The surface that this nanobody covered on its target, a clostridial 3-deoxy-manno-octulosonate cytidylyltransferase or a portion of it, spanned two helices and the loops and strands that follow them. It offered exposed backbone, aromatic rings and charges of both signs.

Target sequence: MKIIGVIPARYSSSRLPGKPLADIFGKPMIWRVYQQVSQVKSFDEIYVATDDDRIEAVCKQYHMPVLMTGRDTPNHIHRVVVSNSL

Starting nanobody: QVQLVESGGGLVQAEGSLRLSCLVSGDDISLNLMGWYRQAPGKQREFVARIAYNGNTVYADSVRGRFTISKDNSKKTLYLQMGSLQPEDTAVYYCRLFSYPGYWGQGTQVTVSS

All structures and outcomes here were predicted by computation and, however plausible, have not been checked by experiment. Residues are numbered sequentially along each chain, without an antibody numbering scheme. Each mutant was made from and compared with the best design so far, the incumbent, which at first was the starting nanobody.

The first mutant swapped binder Arg50 to Leu and Asn56 to Leu, both in CDR2, and came out behind in the prediction. Arg50 had hydrogen-bonded to the backbone of target Ser38, Val40 and Phe43, whereas Asn56 only grazed target Gln39. The mutant could not be placed reliably, but a leucine side chain donates no hydrogen bonds, making the arginine the likelier loss.

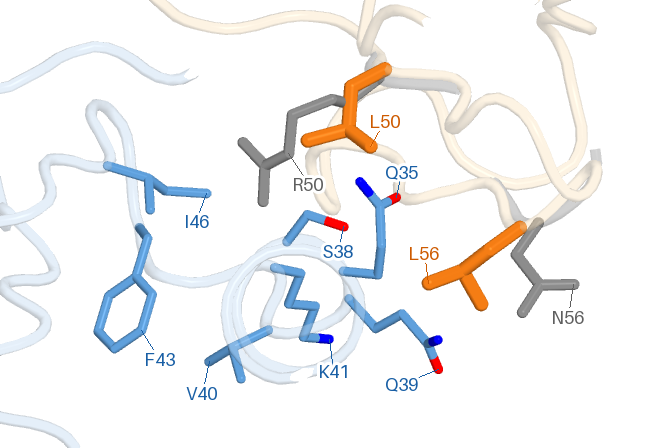
Arg50 to Leu and Asn56 to Leu, laid onto the incumbent's pose, with old side chains in gray, new ones in orange and target residues, including Ser38, Val40 and Phe43, in blue. Throughout, dashed lines are the polar contacts of just the one model drawn; a bond that most other predictions lack is treated as absent in the text.

Changing Leu31 to Tyr in CDR1 and Tyr100 to Asp in CDR3 put the binder behind, with no dependable pose. Leu31 had rested against target Lys27 and Tyr62, while Tyr100 had hydrogen-bonded to target Glu56 and lain against Lys60 and Val66. Aspartate may have been repelled by Glu56, though either swap could have been responsible.

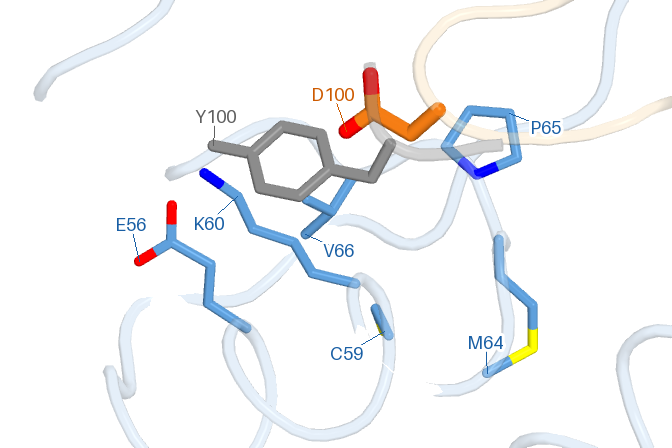
Tyr100 to Asp beside target Glu56, Lys60 and Val66.

With Tyr53 to Phe in CDR2, the binder fell behind in the prediction. The tyrosine had leaned on Trp31 and Gln35 in a target helix. Phenylalanine removed only a hydroxyl, for which no hydrogen bond to the target had been seen, so the contacts did not explain why the pose became uncertain.

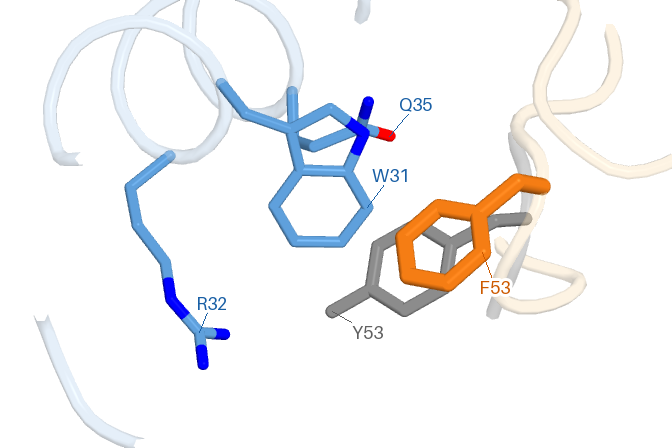
Tyr53 to Phe beside target Trp31, Arg32 and Gln35.

The CDR3 swap Phe98 to Thr also came out behind. The ring had covered target Pro65, a pairing that is often favorable between aromatics and proline. No convincing complex emerged, perhaps because the small, polar threonine could not supply that surface.

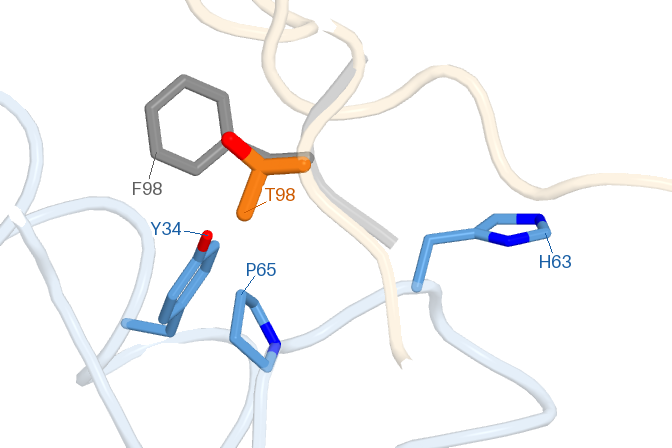
Phe98 to Thr, laid onto the incumbent's pose, near target His63 and Pro65.

A mutant combining Phe98 to Met with Ser99 to Leu trailed the incumbent and had no settled placement. It gave up both the ring against target Pro65 and the serine that had hydrogen-bonded to target His63. The two costs could not be separated.

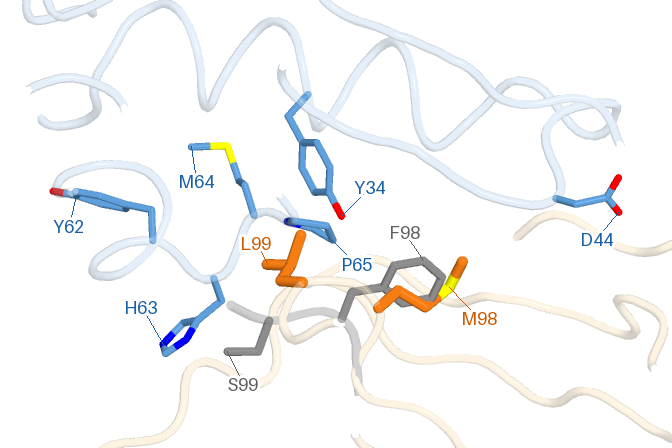
Phe98 to Met and Ser99 to Leu, laid onto the incumbent's pose, near target His63 and Pro65.

Ser99 to Glu, made alone, left the binder behind in the prediction. Glutamate can accept a hydrogen bond from histidine, but no trustworthy pose showed it doing so. It may have been too long for the spot where serine had nestled against target His63.

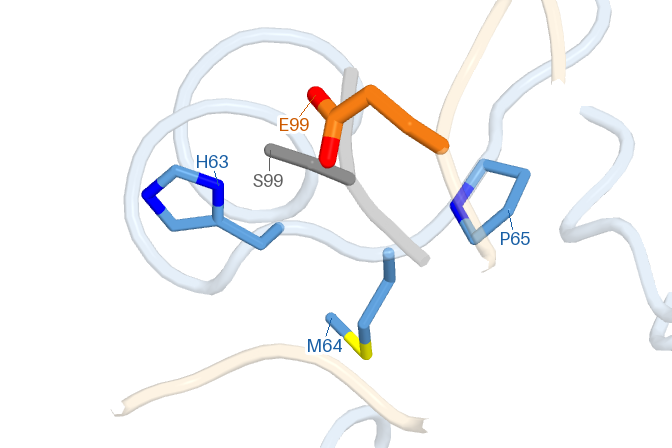
Ser99 to Glu beside target His63, Met64 and Pro65.

The prediction placed binder Arg50 to Tyr behind the incumbent, without a clear docking position. Arginine's branched tip carries several hydrogen-bond donors, well suited to the target backbone exposed just where the helix ends, around Ser38, Val40 and Phe43. Tyrosine, like leucine, probably could not reproduce that arrangement.

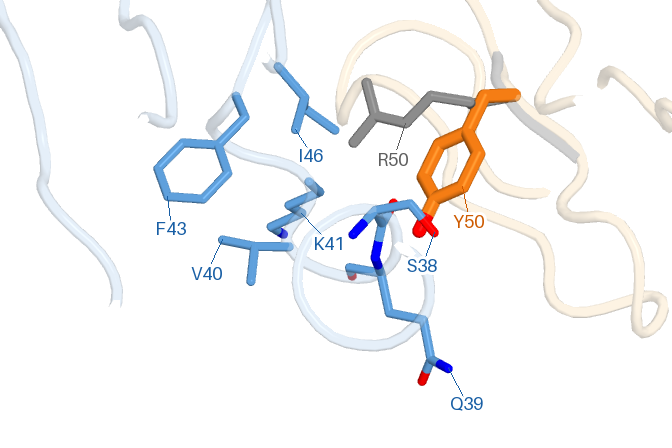
Arg50 to Tyr, laid onto the incumbent's pose, near target Ser38, Val40 and Phe43.

Swapping binder Ser99 to Pro gave a mutant that finished behind. Proline has neither a hydroxyl nor a backbone NH, and it restricts loop shape. Either feature might have disrupted the bond to target His63, although the modelled complex was too uncertain to show which.

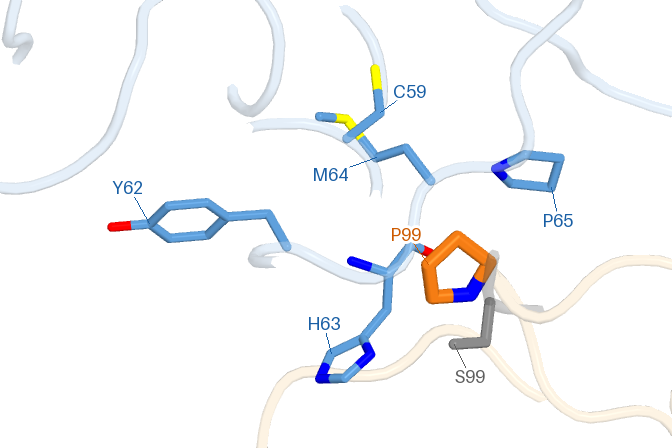
Ser99 to Pro, laid onto the incumbent's pose, near target Tyr62, His63 and Met64.

In CDR1, Asn32 to Thr came out behind. Asparagine had lain against target His63, sharing that residue with binder Ser99. The mutant lacked a reliable pose, and the shorter, branched threonine may have fitted the ring less well.

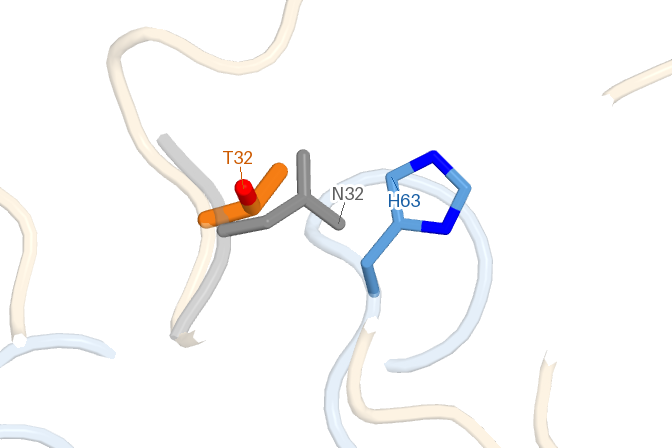
Asn32 to Thr beside target His63.

The neighboring swap, Leu31 to Ile, set the binder back in the prediction and left its position in doubt. These isomers differ in where they branch. That suggested that shape mattered, either against target Lys27 and Tyr62 or within CDR1 itself.

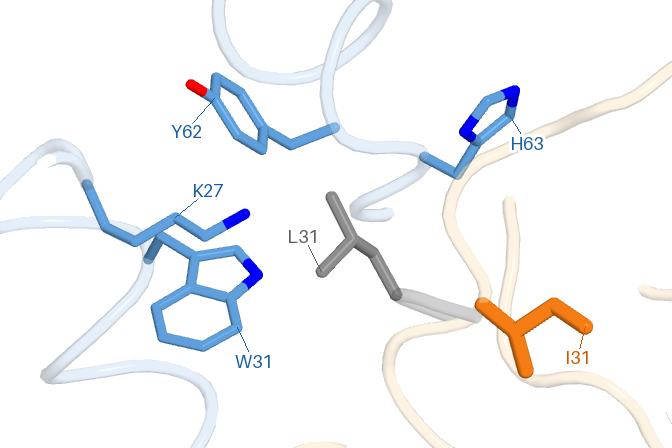
Leu31 to Ile beside target Lys27 and Tyr62.

Pairing Leu31 to Ile with Asn56 to Gly likewise landed behind, with no firm placement. Glycine removed a binder side chain that had scarcely reached target Gln39. Since the isoleucine had already lost by itself, little could be learned about the glycine.

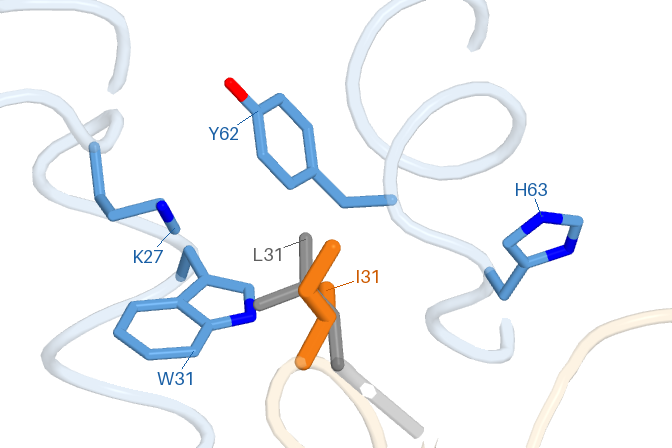
Leu31 to Ile in the double mutant, beside target Lys27 and Tyr62.

The mutant carrying Leu33 to Met and Tyr100 to Met came out behind. Leu33 had sat against target Tyr34 and Ser38, and Tyr100 had supplied both a broad ring and a hydrogen bond to target Glu56. Flexible methionines may have matched these surfaces poorly, but no credible pose was available to tell.

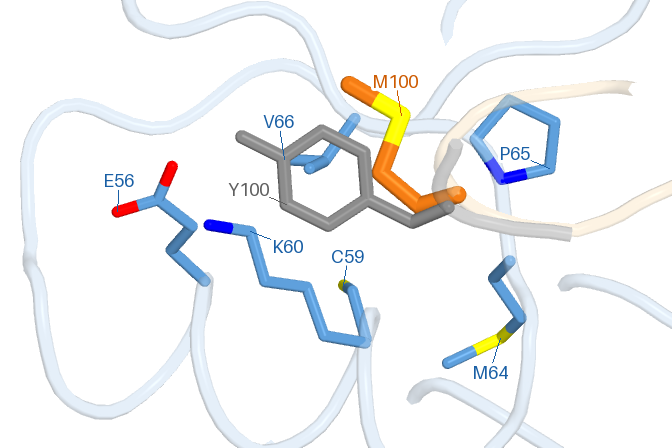
Tyr100 to Met beside target Glu56, Lys60 and Val66.

Binder Asn32 to Phe dropped behind in the prediction. A phenyl ring could in principle have stacked on target His63, yet no well-defined complex formed. Taken with threonine, the result suggested that asparagine's particular size and polarity suited the site.

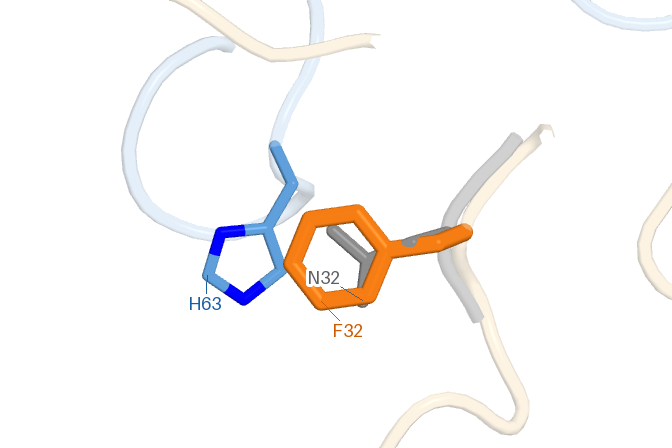
Asn32 to Phe beside target His63.

Tyr59 to Trp, in CDR2, came out far ahead in the prediction and became the incumbent. Old and new rings alike only brushed target Lys41, and the salt bridge from binder Arg96 to target Glu45 disappeared, so the contacts did not account for the gain. The larger ring might have steadied the nanobody near Val58 and Asp61, both of which met Lys41.

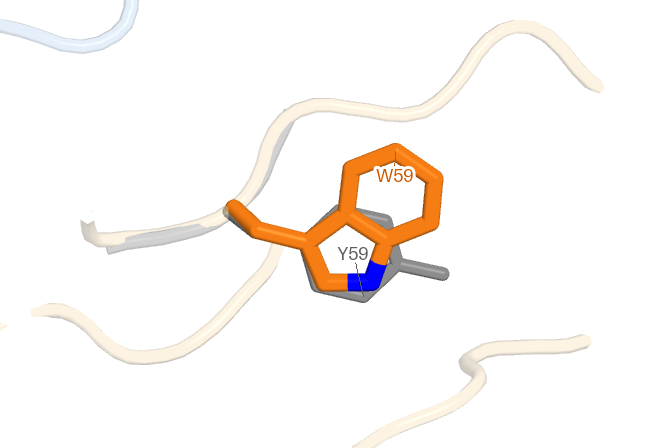
Tyr59 to Trp, with no target residue near enough to be drawn.

Adding Asp27 to Glu and Asn32 to Asp in CDR1 left the mutant far behind the Trp59 incumbent. Both new residues touched and hydrogen-bonded to target His63, while binder Phe47 gained contact with target Lys41 and binder Tyr100 with target Pro65. However, CDR3 lost the contact of Phe98 with Pro65, along with the hydrogen bonds from Ser99 to His63 and from Tyr100 to target Glu56. CDR1 seemed to have captured the histidine at the expense of more valuable interactions.

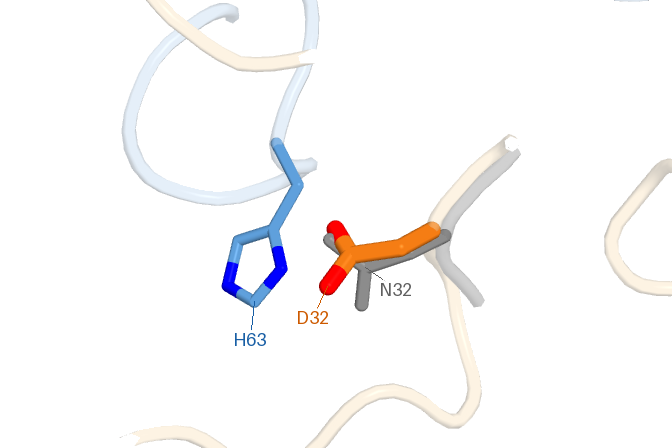
Asn32 to Asp beside target His63.

Thr57 to Ala together with Ser99 to Asp moved the binder ahead in the prediction, and both swaps joined Trp59 in the incumbent. Alanine gave up a marginal contact with target Gln39, aspartate kept serine's hydrogen bond and close fit to target His63, and binder Arg96 regained its salt bridge with target Glu45. A short carboxylate may have suited the histidine better than glutamate's longer one, though glutamate had been tried without Trp59. Neither swap could be credited alone.

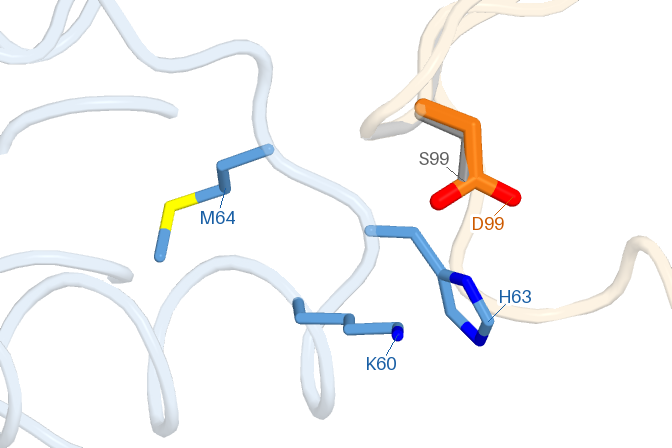
Ser99 to Asp beside target Lys60, His63 and Met64.

Arg96 to Tyr in CDR3 came out far behind, and the mutant could not be positioned with confidence. Neutral tyrosine could not form the salt bridge with target Glu45. Because the Trp59 mutant had advanced without that bridge, the ring's bulk or the lost positive charge more generally may also have mattered.

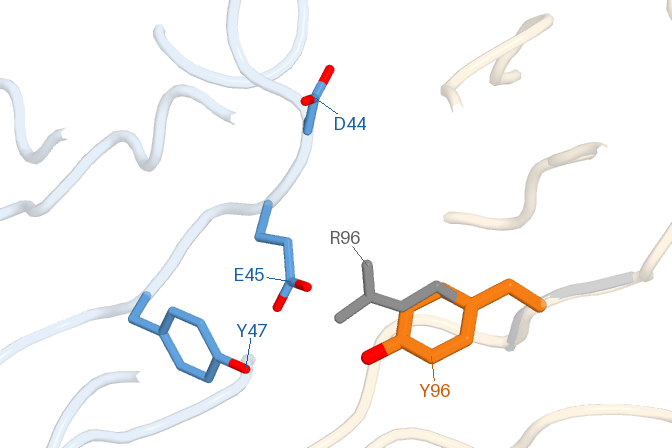
Arg96 to Tyr, laid onto the incumbent's pose, near target Asp44, Glu45 and Tyr47.

With Leu33 to Met and Asp99 to Trp, the binder fell far behind in the prediction and had no secure pose. Tryptophan may have crowded target His63 where aspartate had bonded to it. Methionine, also present in an earlier losing pair, could equally have disturbed the fit against target Tyr34 and Ser38.

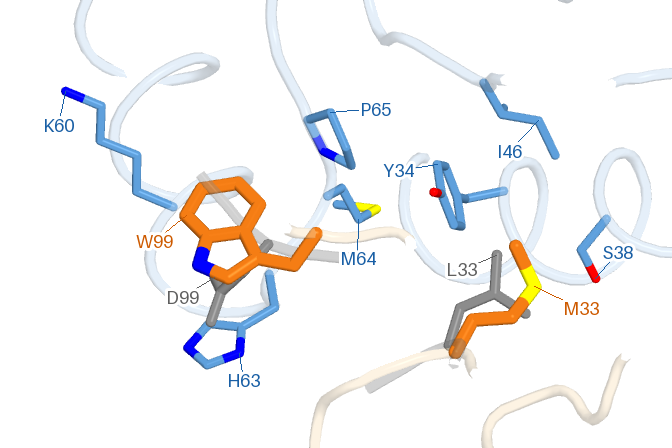
Leu33 to Met and Asp99 to Trp near target Tyr34, Ser38 and His63.

The best design overall therefore carried Thr57 to Ala, Tyr59 to Trp and Ser99 to Asp. It stood far ahead of the start in the prediction, with a confidently modelled interface.

Final nanobody: QVQLVESGGGLVQAEGSLRLSCLVSGDDISLNLMGWYRQAPGKQREFVARIAYNGNAVWADSVRGRFTISKDNSKKTLYLQMGSLQPEDTAVYYCRLFDYPGYWGQGTQVTVSS

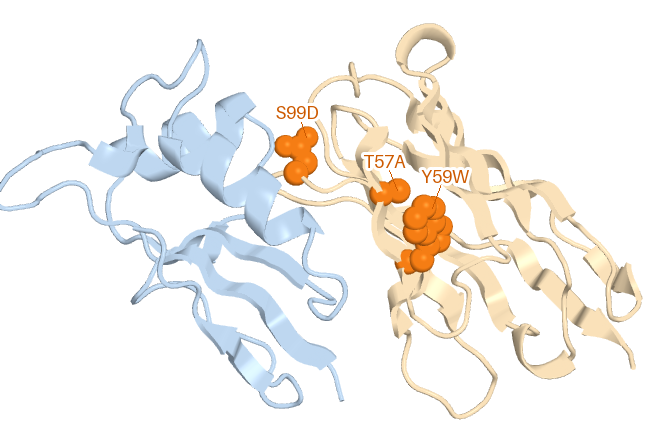
The whole final complex, with the target in pale blue, the binder in pale orange and the changed side chains of Ala57, Trp59 and Asp99 as orange spheres.

Against this target, the predictions favored a binder with arginine at position 50 to bond to exposed backbone and at 96 to face target Glu45. They favored Tyr53 against target Trp31 and Gln35, Phe98 over target Pro65, and compact polar residues around target His63, namely asparagine at 32 and aspartate or serine at 99. The modelled interface also rested on binder Leu33 against a helix, Tyr100 bonded to target Glu56, Tyr37 bonded to the backbone of target Asp44, and Val58 and Asp61 at target Lys41, though none of these was tested alone. Tryptophan at 59 was strongly favored despite minimal contact, and leucine was preferred to isoleucine at 31, although it was not among the final contacts. The predictions argued against replacing either arginine, trimming the aromatics at 53 and 98, placing long or rigid residues at 99, and adding bonds to His63 at the cost of those made by CDR3.